# Substitutions in a minibinder against a Catenulispora Mrr domain protein

The target is a type IV restriction endonuclease Mrr domain-containing protein from Catenulispora, or possibly one domain of it.

Target sequence: MSDALMWSPNNGSGSEATVVEVFSKWLAEQGWELTRLPAHGDYPDIDARHPDGRRLVVEAKGFTRDSSTDLDAGYGQLLRRMKGEPATTYALVVAGTVVRFAQRVPSEVRSALGISLYTVDFTGKVALVDGSPL

Starting binder, 79 residues: DYLAGLTPERRRKLDAEKRKLSLEVARELKAARHALLGGADKMSGREVKRADKEFARFARRALKAWRKKIRRAEDRALQ

This is the structural model for those sequences.
């Protein structure tokens, strides 16, 4: 089990792996089924399907040495995956400590791109910053 | 800060202009993604990585220009 969050006095800094784990658990609690993804290849961090036919594609970002660049890359990664599939929505999920870097792309631009923004904090709480709720 | 003095009418007009500018930059980003990565299923992993970096550079420039346009729109709203 990762102890990365336990090292920091501010656990909101969380690693990408922790962000993925927390958000995946949150999705499962709401009935989403997580697609098993190969360890290698060009795949999203999370690919989830709901029994009602919806699909959610997610890129996750945690705290890093260059969070500003990593968040910009996250938008590009999501845009690359948008192929017009039916019933599919797209989200960027970030540790709360780096959300300000994701917000360098303003909510108006995120809305126009069709990207929802979520945060995960150190308590495992998931919050929608803006976009379509699940 | 200095935008707090706008009348409701001027605020509404500013918000509409910001929305228009935001739609424009979103269209530019989507077009750049298509131009650089529209054939990604036919590209090597190395080619995809290069195209991703080129997209990121384009996006940074486009958002910088967008921010300048927003600032100019805000300045006009105060006149």
């Amino acid at each position: 089990m990762s102890d990365a969050l336990m090292w920091s006095p501010n656990n909101g800094s969380g690693s990408e792996a922790t962000v993925v784990e927390v958000f995946s658990k949150w999705l499962a609690e709401q009935g989403w089924e997580l697609t098993r993804l190969p360890a290698h290849g060009d795949y999203p961090d999370i690919d989830a399907r709901h029994p009602d036919g919806r699909r959610l594609v997610v890129e996750a970002k945690g705290f890093t040495r260059d969070s500003s660049t990593d968040l910009d890359a996250g938008y590009g990664q999501l845009l690359r995956r948008m192929k017009g599939e039916p019933a599919t929505t797209y989200a960027l999920v970030v540790a709360g400590t780096v959300v300000r870097f994701a917000q360098r792309v303003p909510s108006e631009v995120r809305s126009a791109l069709g990207i929802s923004l979520y945060t995960v904090d150190f308590t495992g709480k998931v919050a929608l910053v803006d976009g379509s709720p699940l | 800060d200095y935008l707090a003095g706008l009348t409701p009418e001027r605020r509404r007009k500013l918000d509409a202009e910001k929305r228009k500018l935001s739609l424009e930059v979103a269209r530019e980003l989507k077009a750049a993604r298509h131009a650089l990565l529209g054939g990604a299923d036919k590209m090597s992993g190395r080619e995809v990585k290069r195209a991703d970096k080129e997209f990121a550079r384009f996006a940074r420039r486009a958002l910088k220009a967008w921010r300048k346009k927003i600032r100019r729109a805000e300045d006009r709203a105060l006149q």

The site is largely helical. One stretch of the target presents Asp72, Tyr75, Gly76, Leu79 and Arg80, and another presents Val105, Pro106, Val109, Ala112 and Leu113. The binder lays two helices across them, and each round tests a substitution in the running best, initially the starting design. All structures and outcomes here are computed, and none has been checked by experiment.

## Round 1: leucine 29 to arginine

The binder with leucine 29 changed to arginine is predicted to underperform the running best. Leu29, in the binder's first helix, rests against target Leu113, whereas the arginine variant has no reliable pose. A charged group is probably ill suited to this hydrophobic surface. Leucine stays.

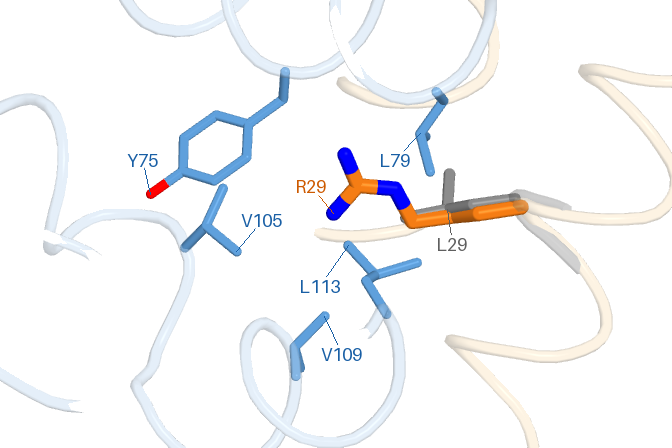
Leucine 29 to arginine, overlaid on the earlier pose, with the old side chain gray, the new one orange and target Tyr75, Leu79, Val105, Val109 and Leu113 blue. Dashes in these pictures mark polar contacts in a single prediction; the text counts only contacts that most of the models share.

## Round 2: phenylalanine 55 to tyrosine

Relative to the running best, phenylalanine 55 to tyrosine gives a better predicted binder. Either ring, projecting from the second helix, lies against target Gly76 and Leu79, where glycine's lack of a side chain leaves room. Elsewhere, binder Lys30 reaches target Leu79, while binder Asp52 meets target Ala73 and loses its salt bridge to target Arg80. The added hydroxyl has no evident partner, so the gain may reflect a small shift in seating. Tyr55 is carried forward.

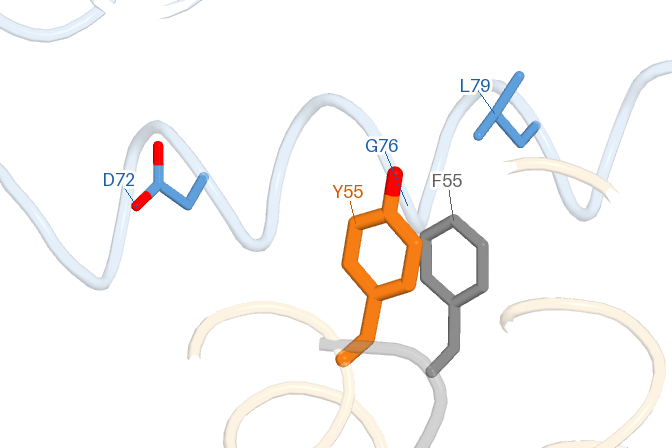
Phenylalanine 55 to tyrosine, with target Asp72, Gly76 and Leu79.

## Round 3: serine 22 to isoleucine

As far as predicted binding goes, serine 22 to isoleucine is highly detrimental. Binder Ser22, in the first helix, only grazes target Glu108 and Ala112, and with isoleucine the complex cannot be placed with confidence. Light contact need not mean spare room, and the branched side chain may crowd the target. Serine is retained.

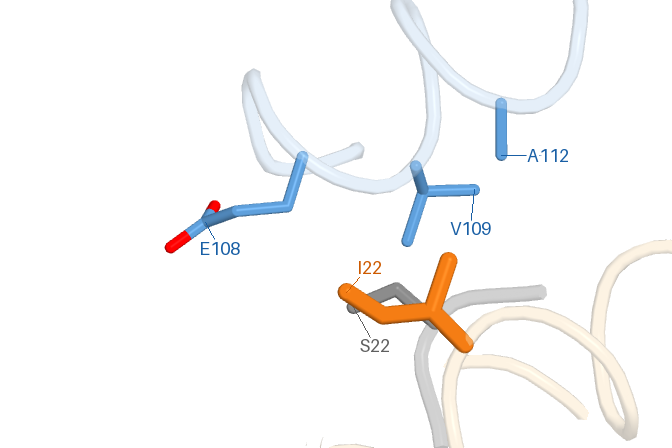
Serine 22 to isoleucine, with target Glu108, Val109 and Ala112.

## Round 4: leucine 63 to alanine

With leucine 63 changed to alanine, the modelled grip on the target is far looser than before. Leu63 extends from the binder's second helix onto target Val105, Pro106 and Val109. The alanine variant has no dependable pose, probably because a methyl group cannot cover this nonpolar patch. Leucine remains.

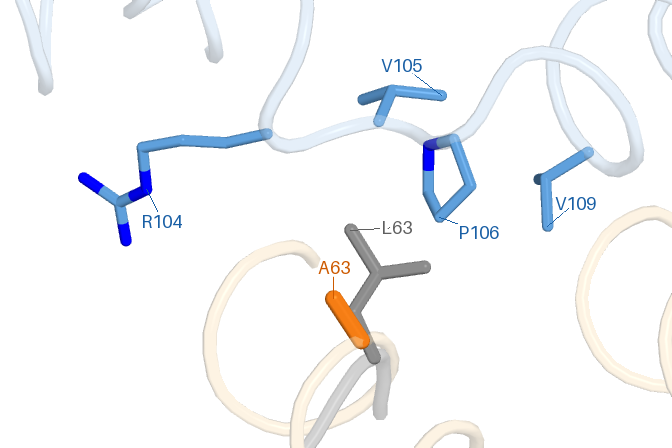
Leucine 63 to alanine, overlaid on the earlier pose, with target Arg104, Val105, Pro106 and Val109.

## Round 5: alanine 59 to leucine

The binder with alanine 59 changed to leucine is predicted to outbind the running best by a wide margin. Ala59, in the second helix, makes no consistent contact, but leucine reaches target Asp72, Tyr75 and Val105. Binder Leu37 also settles against target Gly76. The larger side chain appears to fill a vacant space between the site's two stretches, burying nonpolar surface. Leu59 joins Tyr55 in the running best.

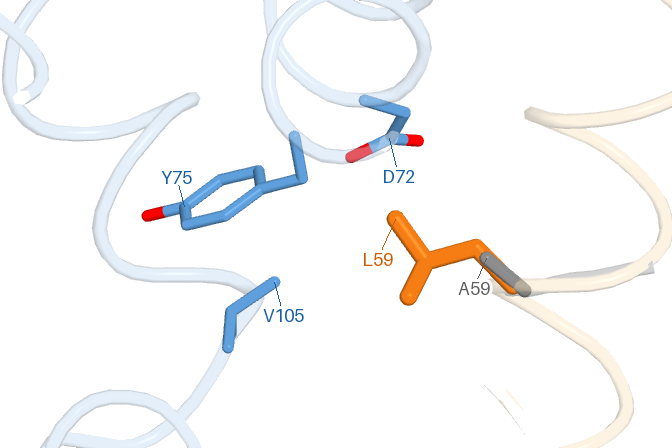
Alanine 59 to leucine, with target Asp72, Tyr75 and Val105.

## Round 6: lysine 30 to alanine

Relative to the running best, lysine 30 to alanine makes a poorer binder in the prediction. From the first helix, binder Lys30 lies across target Leu79 and Leu113, while alanine merely brushes Leu79. Lysine has a long hydrocarbon stem beneath its charge, and losing that packing surface plausibly explains the decline. Lysine is kept.

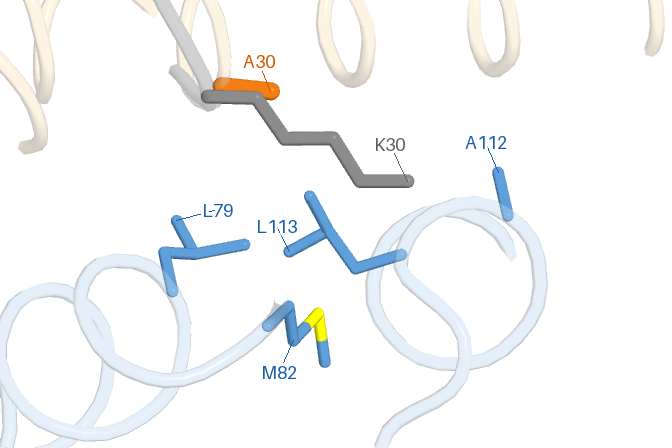
Lysine 30 to alanine, with target Leu79, Met82, Ala112 and Leu113.

## Round 7: leucine 29 to phenylalanine

For computed binding, leucine 29 to phenylalanine is strongly detrimental. The ring keeps leucine's contact with target Leu113 and adds target Val109, and binder Arg60 gains a hydrogen bond to target Ser68. However, binder Leu63 loses its contact with Val109, suggesting that the ring disrupts a neighbor's packing. Taken with the arginine result, this points to a need for both nonpolar character and leucine-like size. Leu29 stays.

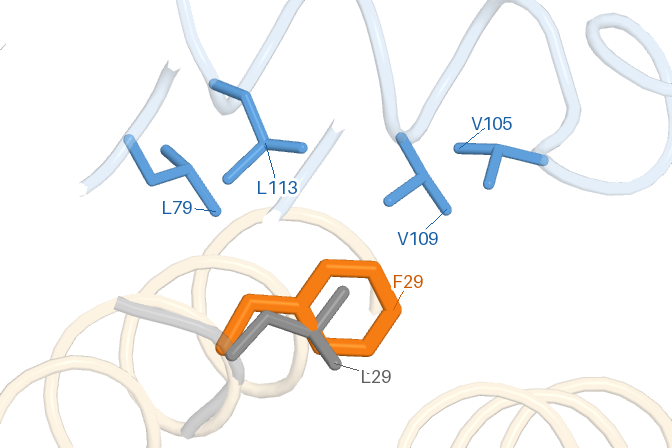
Leucine 29 to phenylalanine, with target Leu79, Val105, Val109 and Leu113.

## Round 8: alanine 26 to leucine

Changing alanine 26 to leucine leaves the predicted grip much looser than before. Ala26, in the binder's first helix, nestles against target Ala112 and Leu113, and the leucine variant yields no trustworthy pose. The surfaces probably approach too closely here to admit a larger group. The substitution is dropped.

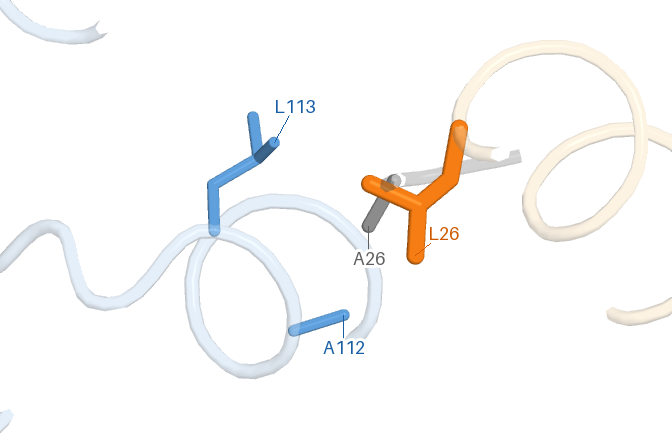
Alanine 26 to leucine, with target Ala112 and Leu113.

## Round 9: alanine 26 to isoleucine

The binder with alanine 26 changed to isoleucine is expected to fall far short of the running best. Again, alanine's fit against target Ala112 and Leu113 gives way to an uncertain pose. Leucine and isoleucine are both hydrophobic but branch differently, so their shared bulk is the likely problem. Ala26 remains.

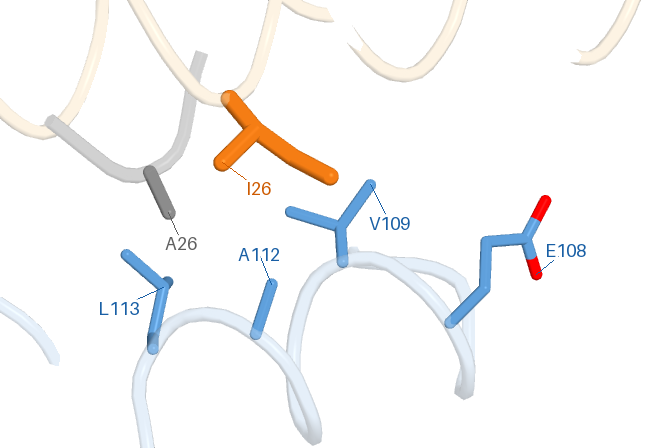
Alanine 26 to isoleucine, with target Glu108, Val109, Ala112 and Leu113.

## Round 10: lysine 30 to valine

Compared with the running best, lysine 30 to valine produces a weaker predicted binder. Valine gives up lysine's contact with target Leu79 and scarcely reaches target Leu113, and binder Leu63 slips off target Pro106. Like alanine, valine seems too short, despite being nonpolar. Lysine is retained.

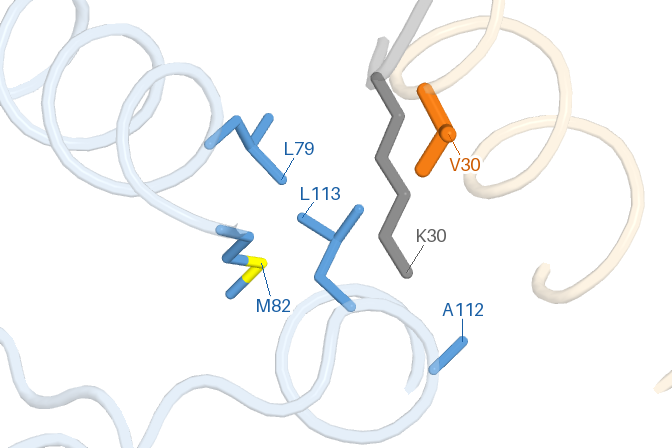
Lysine 30 to valine, with target Leu79, Met82, Ala112 and Leu113.

## Round 11: lysine 30 to phenylalanine

As far as modelled binding goes, lysine 30 to phenylalanine is roughly neutral. The ring preserves the contact with target Leu79 and exchanges target Leu113 for Met82. Together, the variants at this position suggest that reaching Leu79 matters more than carrying a positive charge. With no clear gain, Lys30 stays.

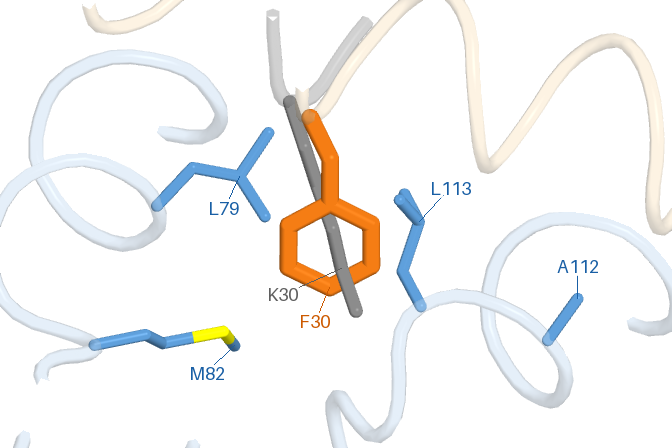
Lysine 30 to phenylalanine, with target Leu79, Met82, Ala112 and Leu113.

## Round 12: leucine 37 to arginine

With leucine 37 changed to arginine, the predicted grip is about as tight as before. Binder Leu37, late in the first helix, sits against target Gly76, whereas arginine only skims target Arg80 and Lys83. Binder Arg33 meanwhile gains contact with target Met82. That gain may offset the loss, or this position may simply contribute little. Leucine is kept.

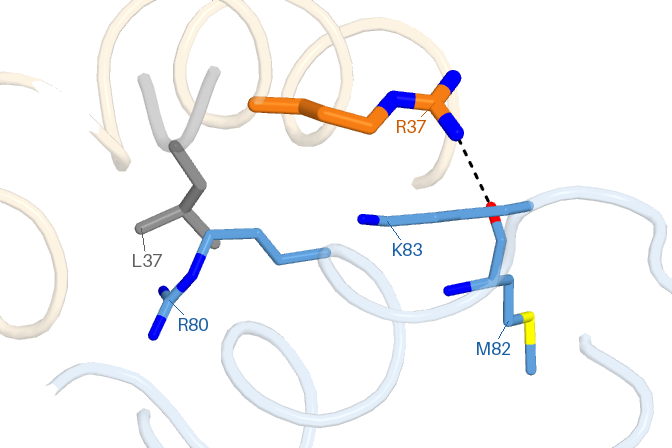
Leucine 37 to arginine, with the old binder overlaid on the new pose, near target Arg80, Met82 and Lys83.

## Round 13: aspartate 41 to lysine

The binder with aspartate 41 changed to lysine is predicted to roughly match the running best. Neither side chain, in the loop between the binder's helices, makes lasting contact with the target, which probably explains why reversing the charge has so little effect. Asp41 remains.

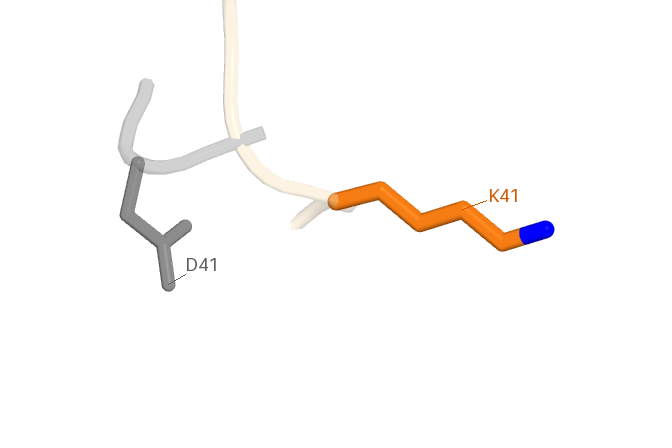
Aspartate 41 to lysine, with the old binder overlaid on the new pose and no target residue near enough to draw.

## Round 14: arginine 33 to alanine

Relative to the running best, arginine 33 to alanine makes a far better predicted binder. Binder Arg33, in the first helix, lies against target Leu79 and Arg80 and hydrogen bonds to the Leu79 backbone. Alanine gives up that bond but touches both residues and adds target Gly76. Binder Tyr55 gains target Tyr75, although binder Asp41 now approaches the like-charged target Asp42.

Removing a bulky, positive side chain beside target Arg80 plausibly lets the helix sit closer and eases repulsion, outweighing the lost hydrogen bond. Ala33 is carried forward.

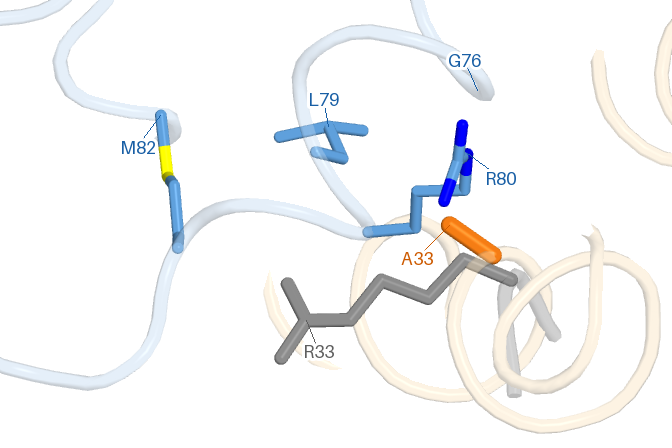
Arginine 33 to alanine, with target Gly76, Leu79, Arg80 and Met82.

## Round 15: leucine 59 to isoleucine

For predicted binding, leucine 59 to isoleucine is essentially neutral. Both side chains contact target Asp72, Tyr75 and Val105. This space apparently needs more nonpolar volume than alanine supplies but accepts either branching pattern. Leu59 stays.

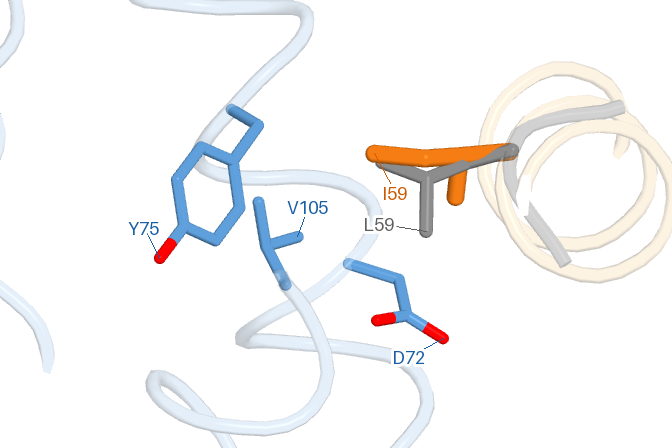
Leucine 59 to isoleucine, with target Asp72, Tyr75 and Val105.

## Round 16: alanine 40 to serine

Changing alanine 40 to serine leaves the computed grip neither clearly tighter nor looser. Both small side chains rest against target Arg80 from the binder's loop, and the hydroxyl adds no evident interaction. Alanine is retained.

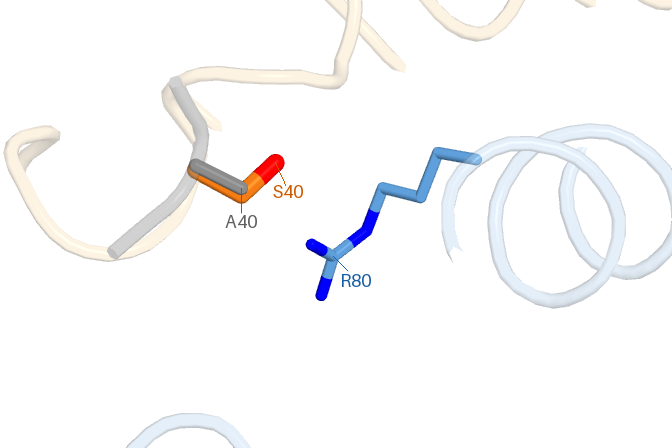
Alanine 40 to serine, with target Arg80.

## What this target wants from a binder

The best design overall combines phenylalanine 55 to tyrosine, alanine 59 to leucine and arginine 33 to alanine. Its interface is modelled with confidence, and it is predicted to bind far better than the starting design.

Final sequence: DYLAGLTPERRRKLDAEKRKLSLEVARELKAAAHALLGGADKMSGREVKRADKEYARFLRRALKAWRKKIRRAEDRALQ

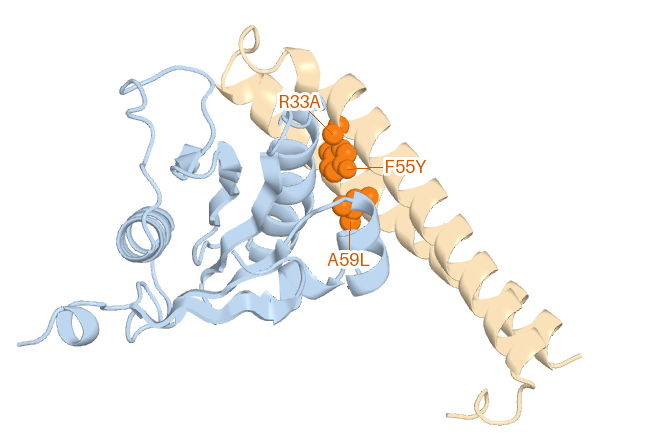
The whole final complex, with the target pale blue, the binder pale orange and the side chains that differ from the start as orange spheres.

The predictions favor substantial side chains along the binder's second helix: tyrosine at 55 against target Tyr75 and Gly76, leucine or isoleucine at 59 against target Asp72, Tyr75 and Val105, and leucine at 63 over target Val105, Pro106 and Val109. Binder Trp66 extends this packing, while binder Asp52 hydrogen bonds to target Gln77 and binder Arg60 forms a salt bridge with target Asp72, though none of these was varied.

Along the first helix, they favor small residues where space appears tight: serine at 22, alanine at 26 against target Ala112 and Leu113, and alanine at 33 against target Gly76, Leu79 and Arg80. Position 29 does best with leucine on target Leu113, and position 30 with a side chain long enough to reach target Leu79, such as lysine or phenylalanine. Binder positions 37, 40 and 41 tolerate the substitutions tried.

The predictions argue against added bulk at binder positions 22 and 26, arginine or phenylalanine at 29, arginine at 33, and short side chains at 30, 59 and 63.